Client: The target is an NADPH-dependent FMN reductase: MKILAILGSPRKGNSEILLEEAIKLCNGKKHELTIIKPCELNISGCTACDGCRDTGQCILRDDMDKVYPLLREAQRIIIASPIFFFGVPAQLKLLIDRCQSLWYEKYILKKIFPQPIKKKALLMLVGGMKKGEIGITCAEATLKAFLRTIDVREHKTLSYLGYDEPGAILKDLVALEKVKYATKELLKND

The starting design is an 84-residue minibinder: QEIKMEFDREHGVAFVEIKSTSEIEDEELKKFAEKLFKEAKEKGVEEVIITVFDENGELVKALEVFEDDNNNIEVVDFEGFLIR

The predicted pose of the binder on its target:
């Protein structure tokens, strides 16, 4: 199974710990795991040039060139991200905005790519504030639009609030066990 | 209003293009989309994609309609993703 893991965090922290727990289950011989970290990619933001309208392909040439095939081919997608200003971190948002070309391809050019199995995703969102529910809601809405653009209709979200210090979530064994369970469910071959 | 429908039978997708000379209220469009999906589902369609164009040919709305694993009709509104 082709699995794409995306770490939204620009630094080591609690969301990376959650992702590391999930990907421990992805190391079987039947799985092909690719990990991308937007903060390590050289990606320019969408310039709203509309150059992708007739082709479904962005005119900018950068590290998104290797990201687009990963998004198309992934059968399971795992995203771990902190909440930054009621959203996702800027580096992850750059990647999402550059998917405008995929949006044109699907909805305007009406190109549907064959998918041997239904795509599914697991989202793991971490907020530092205990009463940060609005941030979870806003970030999930952004990610839902992104997921629909890459033909993911089903996703599960795990949210964790009140985890600010890097590493704090390591002490929450219930949280780590929920990640393992949700990942096992994600990896089921339907 | 002018309505054009195109079917991708291999993938079970109906593409519906609407050209409207007047603004369509969001709630009216959502209700229309849900009704259209229910009718299309009887013909084996799994997803309806609706694009709305104004009289100048500009895209003003886009919706995706499908049924989730709990048999709930989901309507995803892509307002604001057209970057211009």
């Amino acid at each position: 199974m082709k699995i794409l893991a995306i770490l939204g965090s620009p630094r080591k922290g609690n969301s990376e710990i959650l992702l590391e727990e999930a990907i421990k289950l992805c190391n079987g011989k039947k799985h092909e795991l690719t990990i991308i970290k937007p903060c390590e990619l050289n990606i320019s933001g969408c310039t709203a040039c509309d150059g992708c309208r007739d082709t479904g392909q962005c005119i900018l040439r950068d590290d998104m060139d290797k990201v687009y095939p990963l998004l198309r081919e992934a059968q399971r997608i795992i995203i771990a991200s902190p909440i930054f200003f009621f959203g996702v971190p800027a580096q992850l948002k750059l990647l999402i905005d550059r998917c405008q070309s995929l949006w044109y391809e699907k909805y305007i050019l009406k190109k549907i790519f064959p998918q041997p199995i239904k795509k599914k995703a697991l989202l793991m969102l971490v907020g530092g504030m205990k009463k940060g529910e609005i941030g979870i809601t806003c970030a999930e809405a952004t990610l839902k639009a992104f997921l629909r653009t890459i033909d993911v209709r089903e996703h599960k979200t795990l949210s964790y609030l009140g985890y600010d210090e890097p590493g704090a979530i390591l002490k929450d064994l219930v949280a780590l066990e929920k990640v393992k369970y949700a990942t096992k469910e994600l990896l089921k071959n339907d | 209003q002018e309505i054009k429908m195109e079917f991708d039978r291999e993938h079970g997708v109906a593409f519906v293009e609407i050209k409207s000379t007047s603004e369509i209220e969001d709630e009216e469009l959502k209700k229309f989309a849900e009704k259209l999906f229910k009718e299309a589902k009887e013909k084996g369609v799994e997803e309806v994609i609706i694009t709305v164009f104004d009289e100048n040919g500009e895209l003003v709305k886009a919706l995706e309609v499908f049924e989730d694993d709990n048999n709930n009709i989901e309507v995803v509104d892509f307002e604001g993703f057209l970057i211009r």

What does the site look like?

Consultant: The target offers a helical patch containing W103, Y107 and A145, bordered by basic residues such as K106, K110, K144, R148 and R153. The binder meets it with strands and loops bearing hydrophobic and acidic side chains. All structures and binding effects here are computed, not measured.

Client: What does L59K do to the binder?

Consultant: It is predicted to impair binding severely. Loop residue L59 rests against target W103, and with lysine there is no reliable model of the complex. A positive charge probably suits this hydrophobic spot poorly.

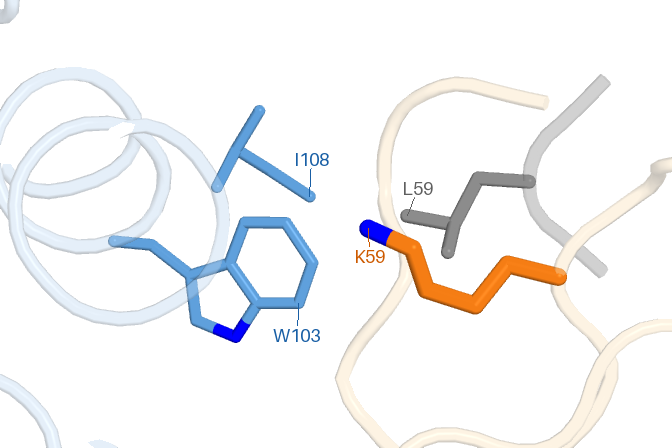
L59K near target W103 and I108, with the old side chain gray, the new one orange and target residues blue. In every panel, a dashed line is a polar contact in that particular model; the discussion ignores those that don't recur across predictions.

Client: And E6Q+L59T?

Consultant: This mutant underperforms in silico, with no dependable binding mode. Glutamine lacks the charge that pairs E6, on strand 1, with target K110, and threonine offers W103 less hydrophobic surface. Either could matter.

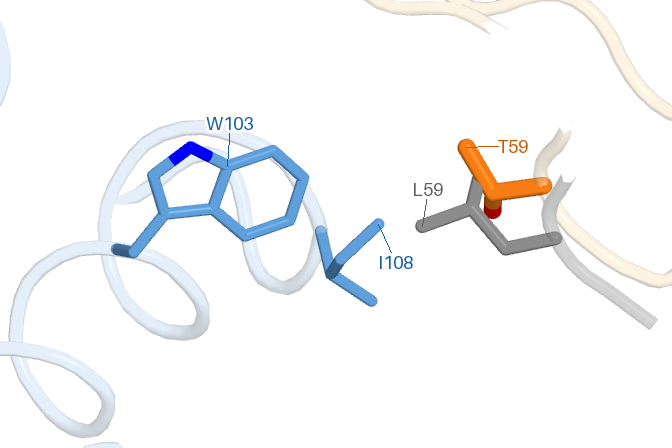
L59T beside target W103 and I108.

Client: What about E64D+R84Q?

Consultant: A large predicted gain, so it becomes the reference. On strand 4, D64 keeps the glutamate's salt bridge to target K106 and hydrogen bond to Y107, and adds a bridge to R148. Q84 removes a positive charge near target R53. Both plausibly help, although binder E47 loses its bridge to R153.

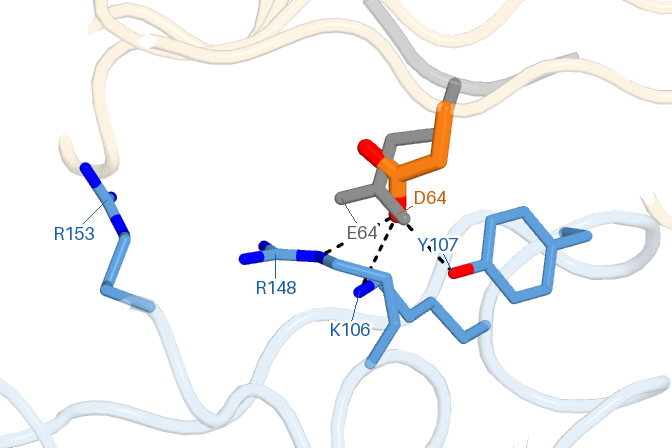
E64D among target K106, Y107, R148 and R153.

Client: How does D64A+D69E fare?

Consultant: It is expected to be a weaker binder. Alanine still touches target Y107 but gives up the salt bridges and hydrogen bond, the likely cause. Loop residue 69 stays against target E154.

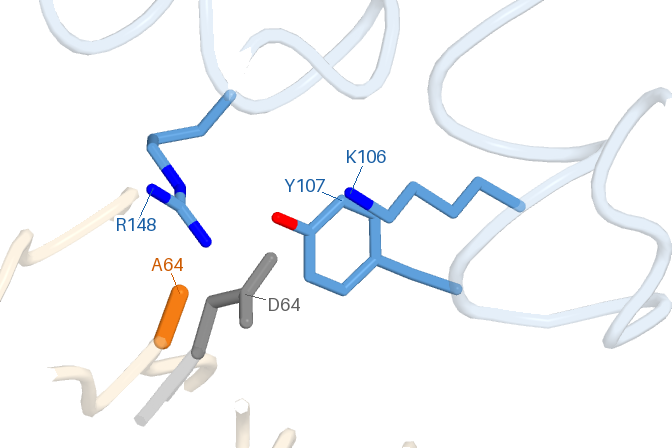
D64A with target K106, Y107 and R148.

Client: And F15I+D69S?

Consultant: Predicted binding is about level. On strand 2, I15 keeps the phenylalanine's contact with target K110 but loses I112, and binder E6 loses its K110 bridge. Possibly in compensation, S69 removes a negative charge near target E154, and binder E46 pairs with K118. The reference stands.

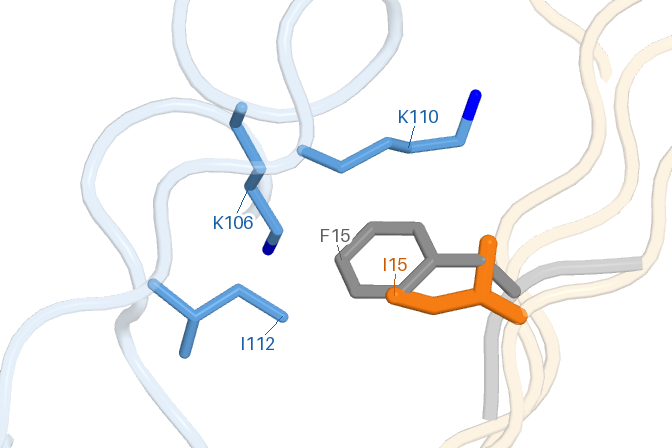
F15I near target K106, K110 and I112.

Client: What happens with D64F?

Consultant: It is predicted to be very harmful, and the complex cannot be modelled with confidence. A bulky, neutral ring presumably cannot replace a carboxylate between target K106 and R148.

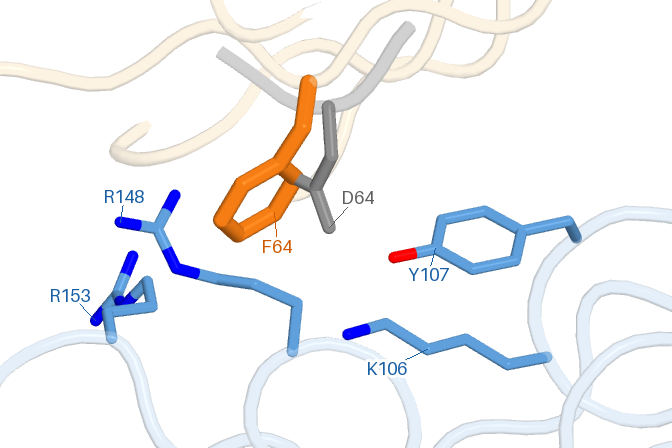
D64F amid target K106, Y107, R148 and R153.

Client: And E46D+D64M?

Consultant: A large predicted loss, again without a trustworthy placement. Methionine removes the charge at 64, while aspartate shortens the loop side chain that bridges to target R153. D64F's result makes position 64 the likelier culprit.

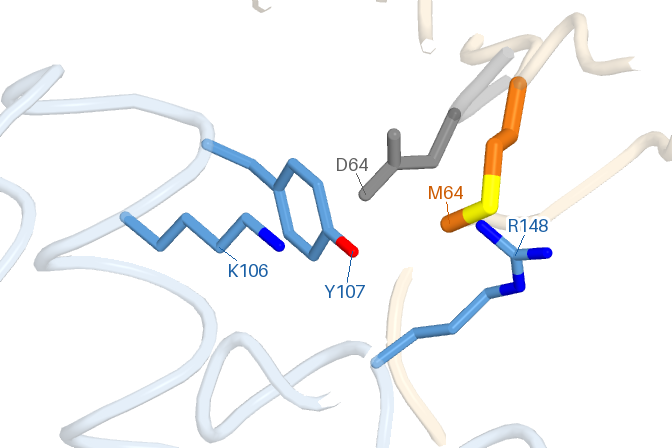
D64M beside target K106, Y107 and R148.

Client: What does K61G do?

Consultant: It is predicted to be harmless, but is not kept. Neither residue at this strand 4 position holds a lasting contact with the target. A backbone hydrogen bond appears between binder E67 and target R153, without evident benefit.

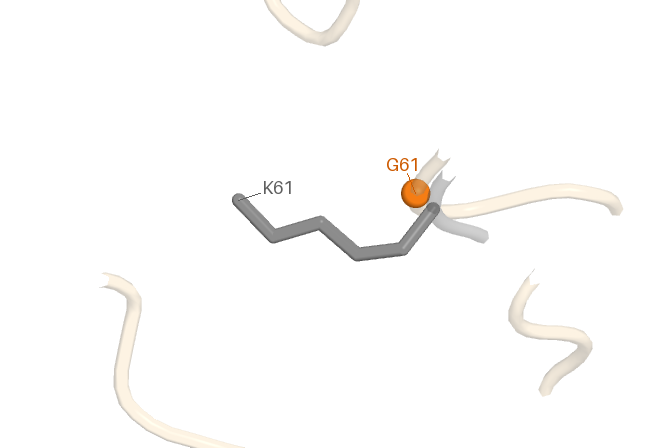
K61G, with no target residue close enough to draw.

Client: How about E47Q?

Consultant: It is predicted to impair binding. In the reference, E47 on strand 3 bridges to target K106 and R148. Glutamine only grazes the site, and binder D64 loses its R148 bridge too. With shape nearly unchanged, the charge appears to matter, despite target D151 nearby.

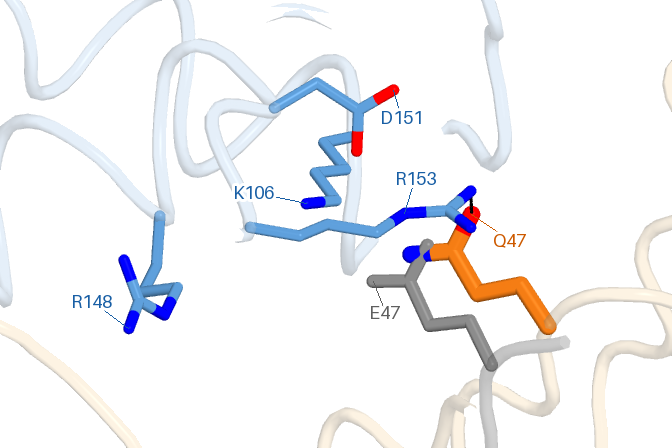
E47Q among target K106, R148, D151 and R153.

Client: And E6D+E17D?

Consultant: Predicted binding hardly moves, so the reference stays. The shorter acids, on strands 1 and 2, still pair with target K110, whose flexibility may accommodate either length. New bridges from binder D69 to target K118 and K120 bring no net advantage.

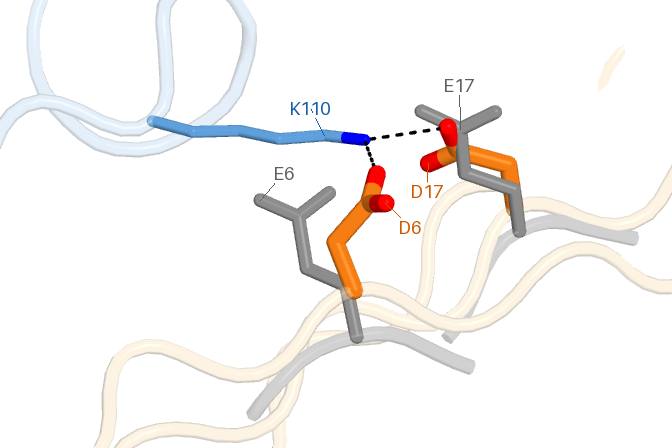
E6D and E17D with target K110.

Client: What about E46I+F81I?

Consultant: It performs much like the reference in silico and is not adopted. I46 forfeits the bridge to target R153, while I81, in a loop, keeps the phenylalanine's contact with W103 and adds A145. The mutations may be individually mild or may cancel.

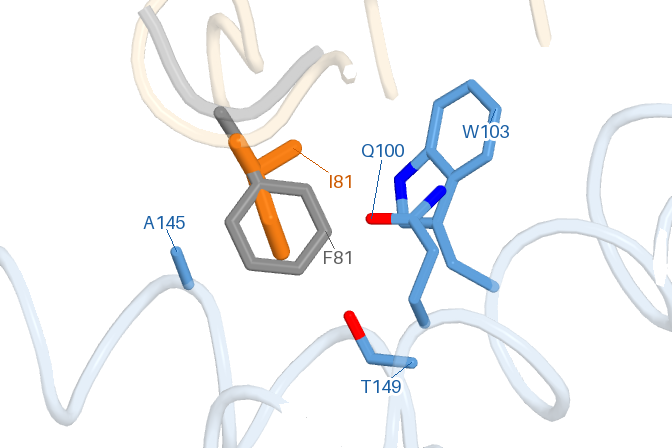
F81I near target Q100, W103, A145 and T149.

Client: And E47M+D64A?

Consultant: It is expected to be a far weaker binder, with no credible bound arrangement. Both acids facing target K106 and R148 are gone, probably leaving those charges without partners.

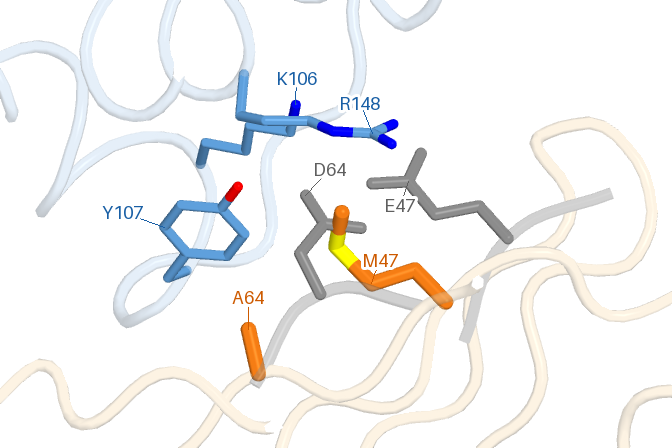
E47M and D64A with target K106, Y107 and R148.

Client: What does F66Y do?

Consultant: It is predicted to improve binding and becomes the reference. Both rings lie against target R148 from strand 4, and binder D69 eases away from E154. The hydroxyl may suit these polar surroundings, but no new hydrogen bond explains the gain.

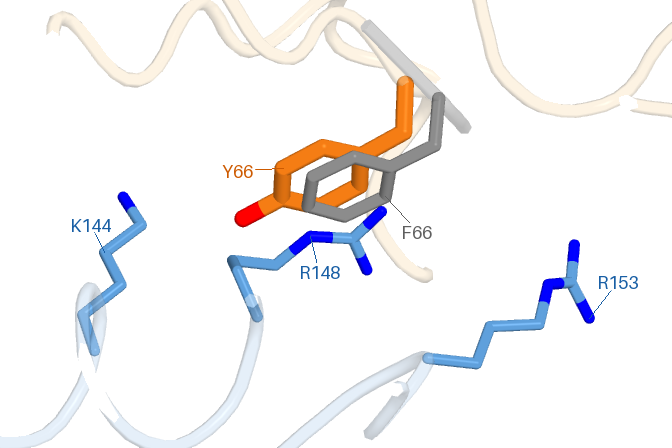
F66Y beside target K144, R148 and R153.

Client: And H11N+D69E?

Consultant: This mutant outperforms in silico and is carried forward. Loop residue N11 retains the histidine's contact with target I112 and adds a hydrogen bond to its backbone, while binder E10 settles against P114. E69 sits near the like-charged target E154, so N11 seems the likelier contributor, though it is never tested alone.

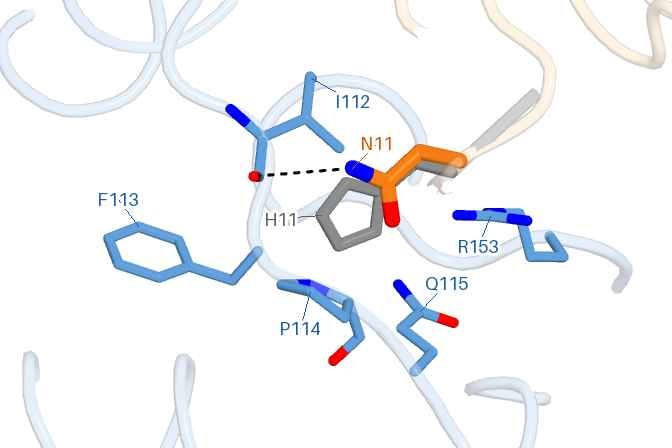
H11N near target I112, F113, P114, Q115 and R153.

Client: How does E46N+D64E fare?

Consultant: It underperforms badly in silico. N46 loses the glutamate's current bridges to target K118 and R153, while E64 keeps the aspartate's contacts. Since the E46I mutant was tolerated, extra length at 64 may be costly, but the contacts leave the size of the loss unexplained.

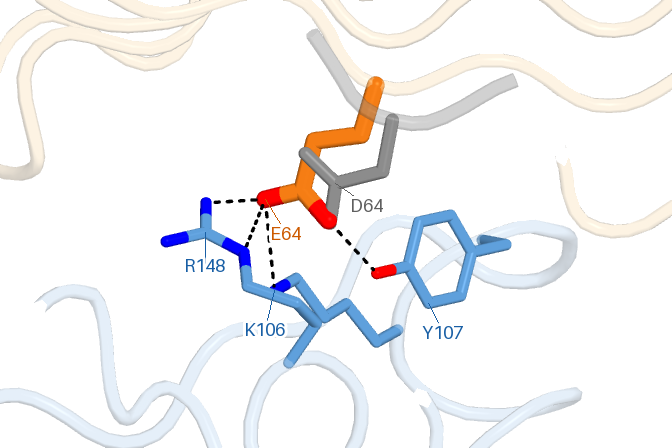
D64E with target K106, Y107 and R148.

Client: What about E58D+L59A?

Consultant: A predicted loss. In the reference, L59 touches target W103 and I108, whereas alanine only brushes I108. Its loop neighbor 58 has little target contact with either acid, so the missing leucine is the probable cause, consistent with L59K and L59T.

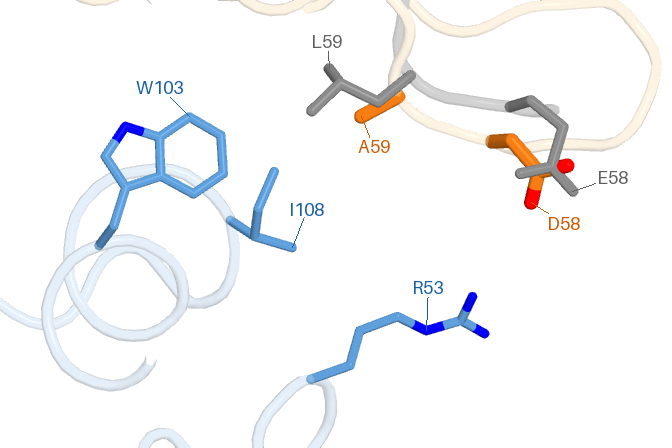
E58D and L59A near target R53, W103 and I108.

Client: And E74P+F78L?

Consultant: It is predicted to impair binding sharply. Proline removes E74's bridge to target K144 and may distort strand 5. In the following loop, L78 keeps the phenylalanine's contacts with W103 and Y107 and gains a backbone hydrogen bond to W103, but loses A145. Binder D64 also loses its polar links to K106 and Y107. The blame cannot be divided.

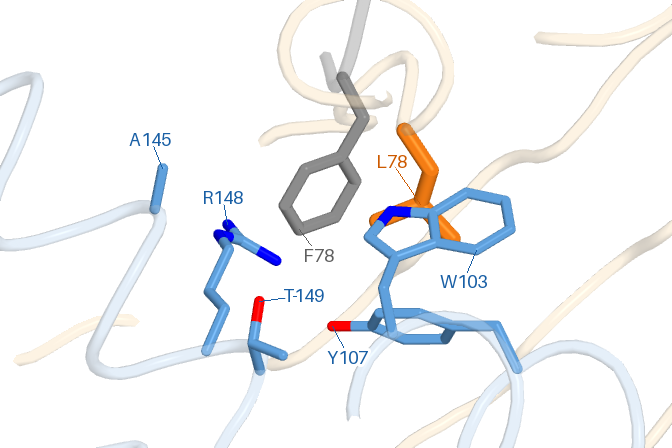
F78L among target W103, Y107, A145, R148 and T149.

Client: Which design comes out best?

Consultant: The one carrying H11N+E64D+F66Y+D69E+R84Q, which is expected to be a much stronger binder than the start and has a confidently modelled interface. Its sequence is: QEIKMEFDRENGVAFVEIKSTSEIEDEELKKFAEKLFKEAKEKGVEEVIITVFDENGELVKALDVYEDENNNIEVVDFEGFLIQ

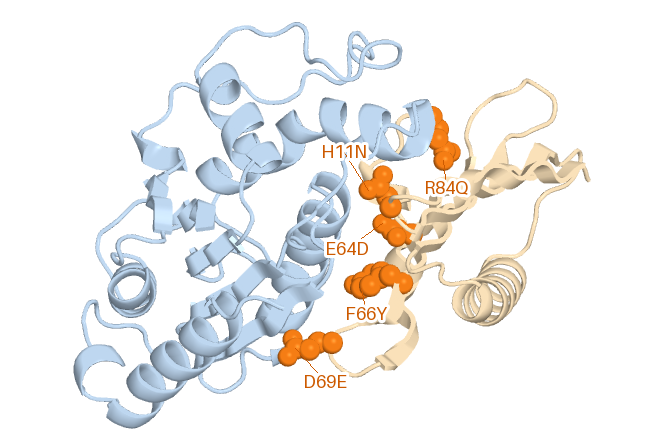
The final complex, target pale blue and binder pale orange, with side chains that differ from the start as orange spheres.

Client: What does this target want from a binder?

Consultant: The predictions favor acids at binder positions 47 and 64, facing target K106 and R148, preferably aspartate at 64, which also hydrogen-bonds to Y107. They favor hydrophobic cover for W103, with leucine at 59 and, less certainly, phenylalanine at 78. Tyrosine at 66 suits R148, and asparagine at 11 appears to suit the I112 backbone. Either acid serves at 6 and 17 opposite K110, and isoleucine seems acceptable at 15 and 81.

They argue against neutral residues at 47 or 64 and against small, polar or charged ones at 59. On evidence from paired mutations only, it also seems best to avoid proline at 74, where glutamate pairs with K144, and a positive charge at 84, near target R53.